Reshaping a minibinder for an HTH domain-containing protein

The starting design is a helical minibinder of 92 residues that rests mainly through its third and fourth helices on the target, an HTH domain-containing protein from the Terrabacteria group.

Target sequence: MRGDRLLSILLQLQAGGRLTAPKLADRLEVSERTIHRDVEALSGAGVPVCAERGRGGRIALLDDVLFLYDRC

Starting design: SALEIALSLLRASGADEEVVEAFTEIIEEFGREVLSGEVPREEKERKAREAKERLVRPALRAFENTDDEDEILRVLRLVYIALSYLEIVVNS

Predicted structure:
Amino acid sequence: MRGDRLLSILLQLQAGGRLTAPKLADRLEVSERTIHRDVEALSGAGVPVCAERGRGGRIALLDDVLFLYDRC
Amino acid sequence: SALEIALSLLRASGADEEVVEAFTEIIEEFGREVLSGEVPREEKERKAREAKERLVRPALRAFENTDDEDEILRVLRLVYIALSYLEIVVNS
Repeated sequence: MRGDRLLSILLQLQAGGRLTAPKLADRLEVSERTIHRDVEALSGAGVPVCAERGRGGRIALLDDVLFLYDRC
Repeated sequence: SALEIALSLLRASGADEEVVEAFTEIIEEFGREVLSGEVPREEKERKAREAKERLVRPALRAFENTDDEDEILRVLRLVYIALSYLEIVVNS
């Protein structure tokens, strides 16, 4: 289910800091394209997930949602 | 306070009230355990990991109870708000 995958992405980023799309894709058994779409969905919903440009770029959570708005 | 901000954000989320209440209980209990005196950072971190694990079940139940992608994303925002609160308190 997509909710389960999105939750797993969020928890892994919180615990592990920065991860790459290939690593998340491998762990979750989906394509990297699916990971990028998931990150975009989270970001659009106000979860400050940011990805470095290009394939293989690192994905991270920003820490300031309670005090600062972040626009990735 | 950070708790008041976090609770306000949870309540303003638009997510299902049952999920909001479950998350509220978890972060309030965490705060009472960790802010009630001289708690070492290592114990704060352990309590935060326990609280994080407790958030999973209500989130998964919420995903099972809807096929609306917007509700799924609202619940994920709740998870992020709660995780942010836990981190702030651990680092305080």

Binder helix 4 lays L73, L76, V79, Y80 and L83 along a hydrophobic surface that includes target L6, L7, L10, L42 and V47. From binder helix 3, L60 and F63 cover the beginning of the target chain, while K52 hydrogen-bonds to target Q14. All structures and changes in binding described here are computed, not measured.

Each candidate is compared with the parent sequence, meaning the best design so far. Residues belong to the binder unless marked as the target's.

1. What does Y80I do in helix 4, where the tyrosine lies against target V47, P48, L61 and V65? Prediction: The effect is negative. Isoleucine reaches target L10 but loses target L61, and the salt bridge from E69 to target R2 disappears. A branched side chain probably fills this site less well than a ring.

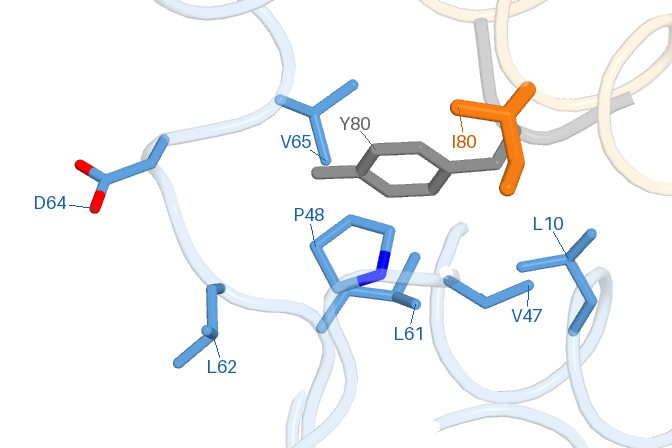
Y80I beside target L10, V47, P48 and L61, with the old side chain gray, the new one orange and target residues blue. Here and below, any dashes link polar atoms that lie close in one sampled model; the text follows the consensus of the predictions, so the two can differ.

2. How does L9K/F63I/E64L fare, given that F63 covers target M1, G3, D4 and L7 while L9 and E64 only graze the target? Prediction: The candidate binds worse. K9 meets target L66 and L64 meets target M1, but I63 retains only target G3 and L7. Losing the ring may be the cost, though its share is not isolated.

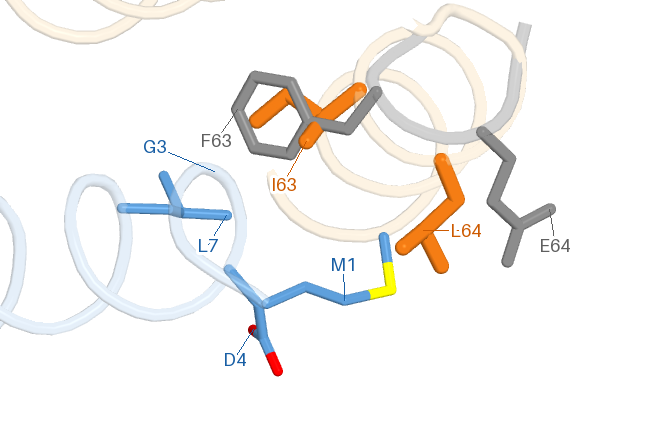
F63I and E64L with target M1, G3, D4 and L7.

3. What follows from F63E/L76F/L83M, which changes that same phenylalanine, the leucine on target L6, L7 and L42, and the leucine on target L11 and Q14? Prediction: Binding is greatly diminished. No reliable bound arrangement emerges. A charge near target D4 or crowding at position 76 could be responsible.

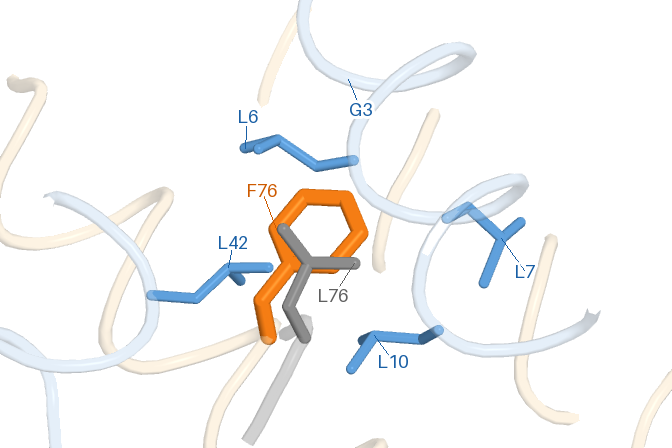
L76F among target L6, L7, L10 and L42.

4. What happens when L60A shortens a helix 3 side chain resting on target D4 and L7? Prediction: The substitution is tolerated, with no clear gain, and the parent sequence stays. Alanine merely brushes target D4, suggesting that the leucine's contacts contribute little.

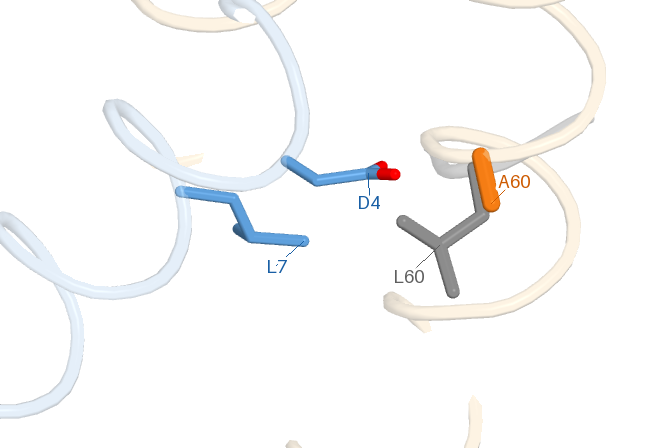
L60A next to target D4 and L7.

5. Does Y80F, removing the hydroxyl from the ring on target V47, P48, L61 and V65, change anything? Prediction: Binding is about the same, and the tyrosine is kept. Phenylalanine holds target V47 and P48 and also touches target L10 and F67. The ring seems to matter more than its hydroxyl.

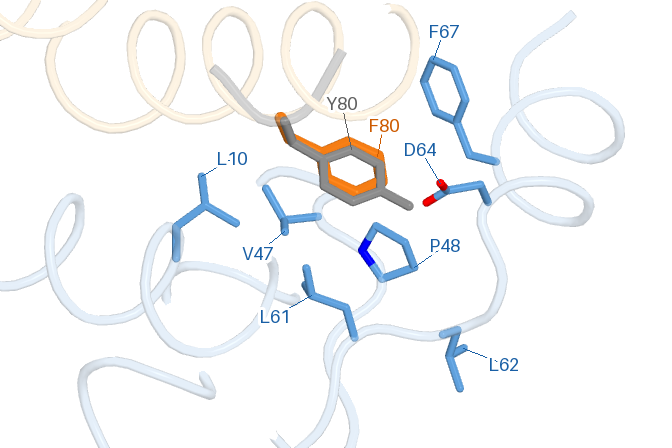
Y80F with target L10, V47, P48 and F67.

6. What comes of A2W/K52N/Y85L, where A2 has no lasting target contact, K52 bonds to target Q14 and Y85 skims target L66? Prediction: The combination is severely damaging. Yet N52 keeps the hydrogen bond, and R77 gains one to the backbone of target A45. The contacts do not explain this loss.

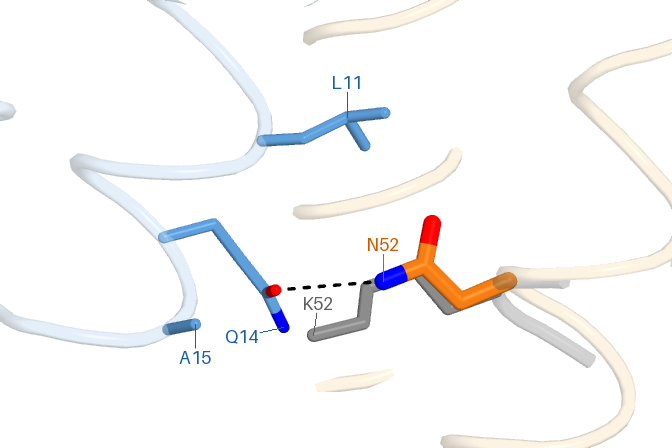
K52N near target L11, Q14 and A15.

7. How does A6L/F63H/L73I compare, altering an alanine near target L66, the ring over target G3 and L7, and a leucine on target A41 and A45? Prediction: It is far inferior by the score. The binder cannot be placed with confidence. Histidine's polarity may suit position 63 poorly, but any of the three substitutions could contribute.

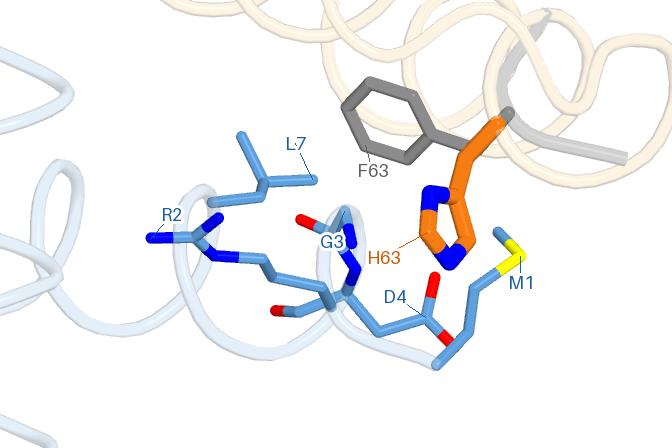
F63H, laid onto the earlier design's pose, with target M1, G3, D4 and L7.

8. What does F63N do alone, putting a small amide where the ring covers target M1, G3, D4 and L7? Prediction: It diminishes binding. Asparagine touches target G3 and hydrogen-bonds to its backbone, but gives up the other partners. The new bond apparently cannot replace broad nonpolar coverage.

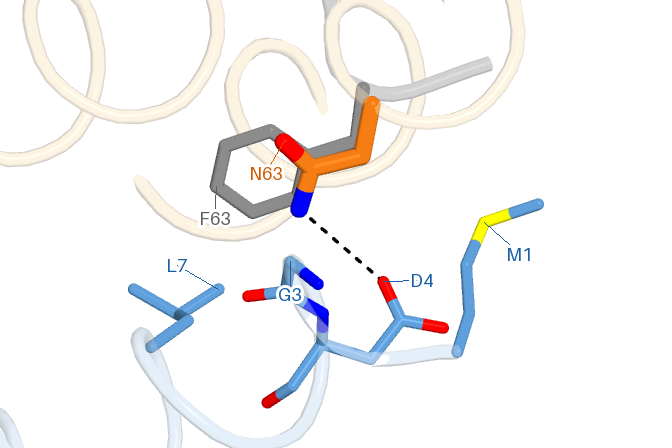
F63N beside target M1, G3, D4 and L7.

9. What is the effect of K52Y/R77L/Y80I, replacing side chains that bond to target Q14 and the backbone of target G46, plus the ring on target V47 and P48? Prediction: The effect is strongly negative, and the modelled complex is too uncertain to read. Y80I is unfavorable alone, and the other substitutions probably add to the harm.

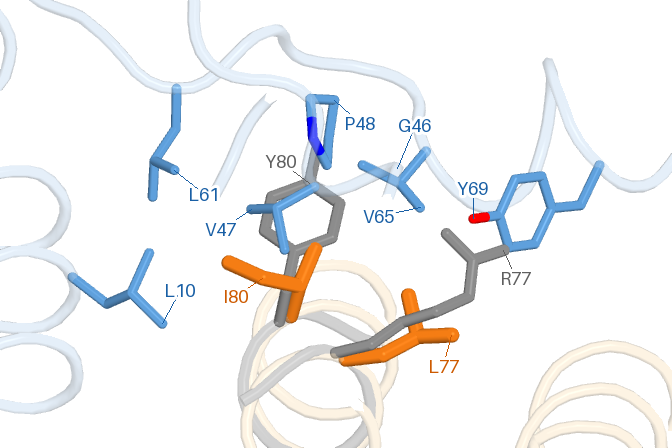
Y80I and R77L with target L10, G46, V47 and P48.

10. What if R77Y puts an aromatic ring in helix 4, where arginine hydrogen-bonds to the backbone of target G46? Prediction: The substitution boosts binding, and this candidate becomes the parent sequence. Tyrosine lies against target G46 in place of the hydrogen bond. Because glycine has no side chain, its exposed loop backbone may offer a good seat for a flat ring.

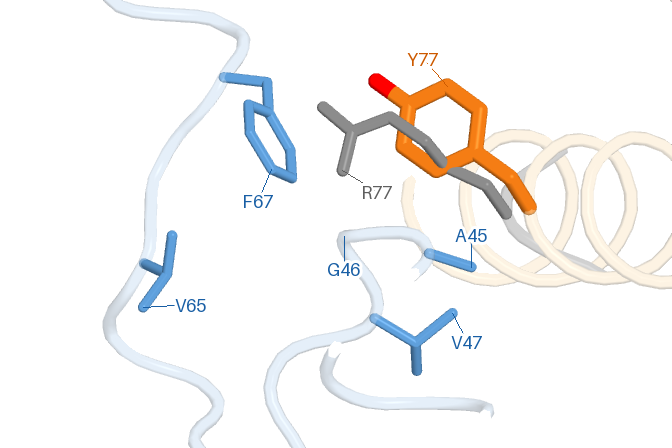
R77Y alongside target A45, G46 and V47.

11. How does the new parent sequence respond to V56M/L76F/L83Q, with V56 just reaching target L7 and L11, L76 on target L6, L7 and L42, and L83 on target Q14? Prediction: The candidate binds far worse, with no dependable placement. It shares L76F with candidate 3, which hints at crowding among the target's leucines, although both also alter L83.

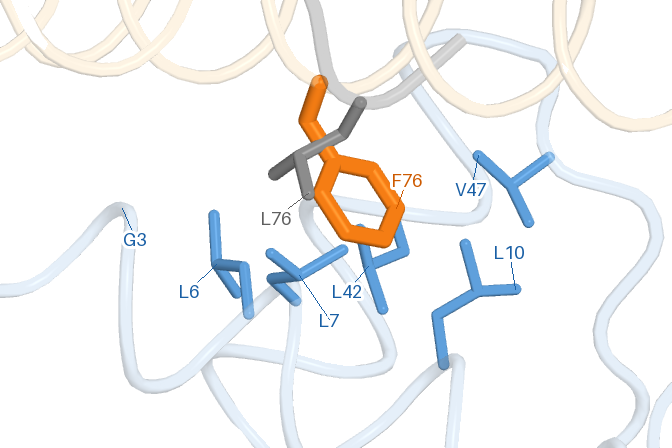
L76F with target L6, L7, L10, L42 and V47.

12. What does Y80N do to the site where tyrosine rests on target V47 and P48? Prediction: It is damaging. Asparagine contacts target L10 and V47 but leaves target P48. A small polar group is probably a poor match for this hydrophobic patch, consistent with a preference for rings.

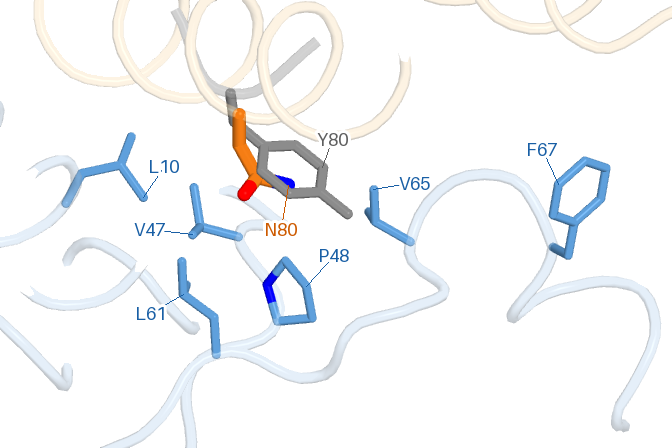
Y80N near target L10, V47 and P48.

13. Does L60K, introducing a positive charge where leucine meets target D4 and L7, shift the balance? Prediction: The effect is neutral, so leucine stays. Lysine touches target L7 but forms no salt bridge with target D4. As with alanine, the position appears permissive.

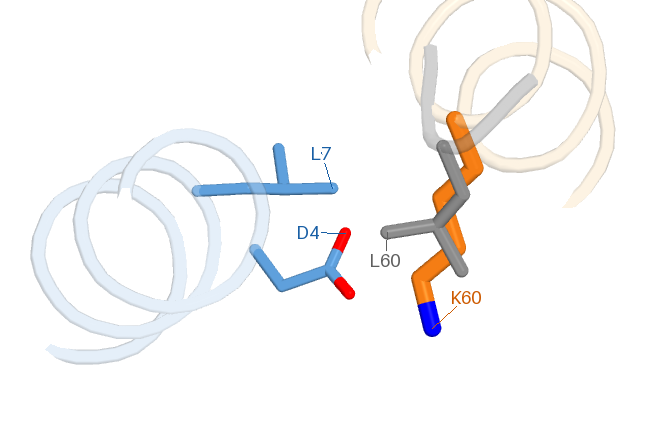
L60K beside target D4 and L7.

14. What results from I72E/L76V/I88H in helix 4, where I72 grazes target G3 and L6, L76 sits on target L6, L7 and L42, and I88 has no consistent partner in the parent sequence? Prediction: The set is advantageous, and all three substitutions are carried forward. E72 hydrogen-bonds to the backbone of target G3, and V76 adds target L10 to the leucine's partners. H88 meets target F67, as do A2, I5 and A6 of helix 1. The smaller valine may let the binder settle differently, but no single substitution can take the credit.

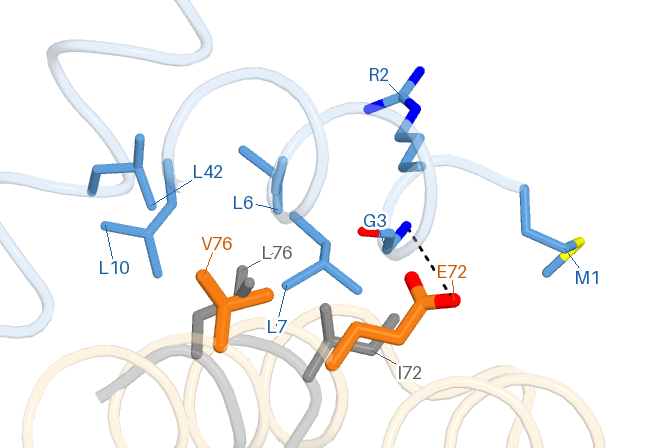
L76V and I72E with target G3, L6, L7, L10 and L42.

15. How does A12G/E18D/I81V fare, when only I81 of the three has a steady partner, target L66? Prediction: Binding is essentially unchanged, and the candidate is not adopted. V81 still touches target L66, while G12 and D18 stay out of the interface, which probably explains the indifference.

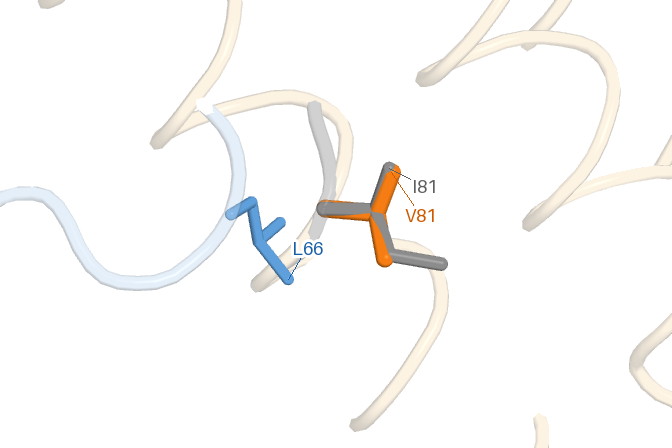
I81V next to target L66.

16. What about L73W/Y80K/E87L, with L73 on target L6, A41 and A45, Y80 on target L10, V47, P48 and L66, and E87 at the edge of target Q14? Prediction: Binding is sharply diminished. No trustworthy complex is available to inspect. Tryptophan may be too bulky, and lysine would bring a charge into a nonpolar patch.

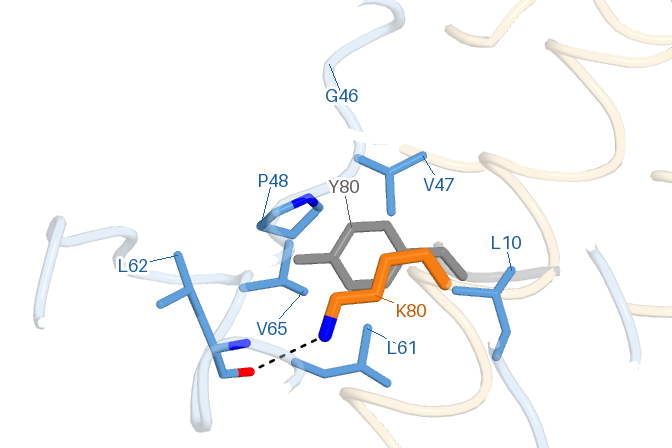
Y80K among target L10, V47, P48 and L61.

17. Where does F63V/L83F/S84E lead, given F63 on target G3, D4 and L7, L83 on target L10 and Q14, and S84 brushing target L66 and F67? Prediction: The candidate is inferior by the score. F83 meets target L11 and Q14 and E84 meets target L66, but V63 keeps only target G3. K52 loses its bond to target Q14, and E64 approaches the like-charged target D4. Reduced coverage and repulsion may both contribute.

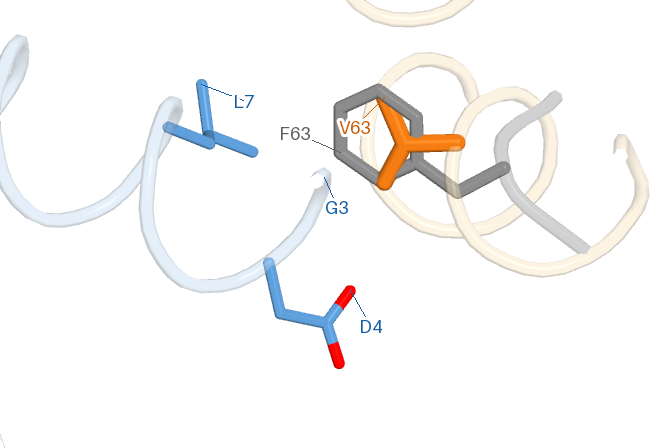
F63V with target G3, D4 and L7.

18. What does I81V do by itself, trimming the helix 4 side chain that touches target L66? Prediction: It is tolerated without clear benefit, and the parent sequence stands. Valine preserves that contact, so isoleucine's extra carbon seems dispensable.

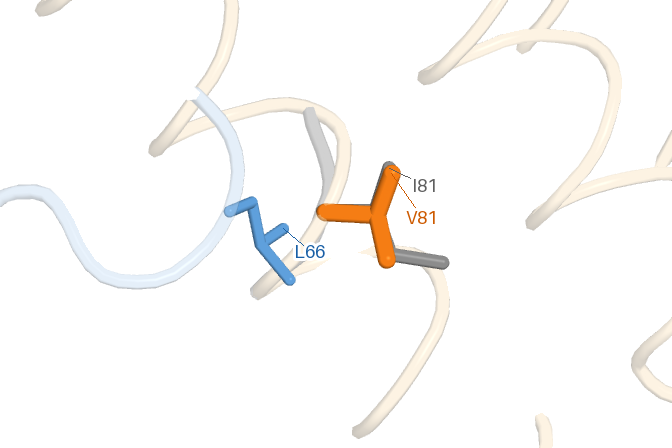
I81V beside target L66.

19. How does E69L/S84A/E87D compare, when E69 now lacks a steady partner, S84 skims target L66 and F67, and E87 skims target Q14? Prediction: It binds about equally well and is not kept. L69 touches target R2, which also forms a salt bridge with E72, while A84 stays marginal. D87 gains a hydrogen bond to target Q14 as K52 loses its own, so gains and losses may cancel.

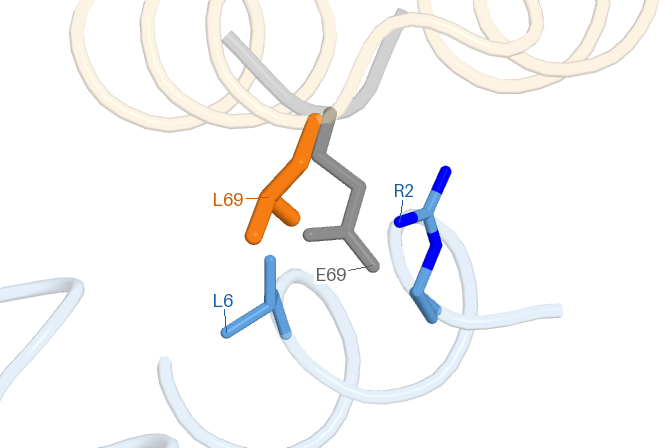
E69L near target R2 and L6.

The best design overall is candidate 14, which carries I72E/L76V/R77Y/I88H. It is predicted to bind far better than the starting design, and its interface is modelled with confidence.

Final design: SALEIALSLLRASGADEEVVEAFTEIIEEFGREVLSGEVPREEKERKAREAKERLVRPALRAFENTDDEDEELRVVYLVYIALSYLEHVVNS

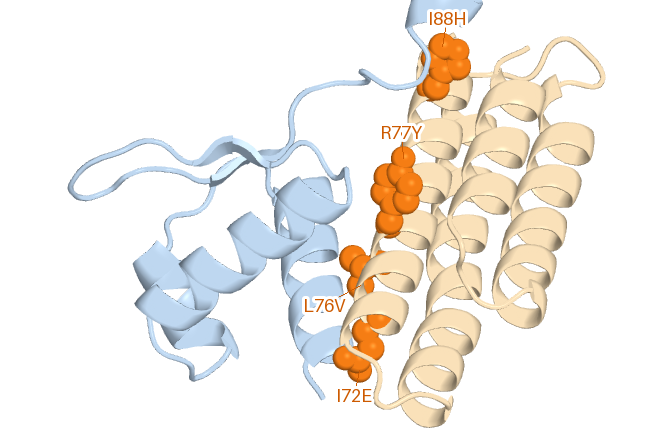
The whole final complex, with the target pale blue, the binder pale orange and side chains that differ from the start as orange spheres.

The predictions favor a hydrophobic face on binder helix 4, with L73, V76, V79 and L83 covering the surface around target L6, L7, L10 and L42. The clearest evidence, from single substitutions, supports aromatic rings at three binder positions: phenylalanine at 63 over target G3, D4 and L7, tyrosine at 77 against target G46, and tyrosine or phenylalanine at 80 on target V47 and P48.

Around this core, the favored design hydrogen-bonds through K52 to target Q14 and through E72 to target G3, while helix 1, Y85 and H88 gather around target F67. E72, V76 and H88 are supported only as a set, and positions 60 and 81 allow some variation. The predictions argue against aliphatic or small polar replacements at 63 and 80 and, less certainly, against bulky rings at 73 and 76.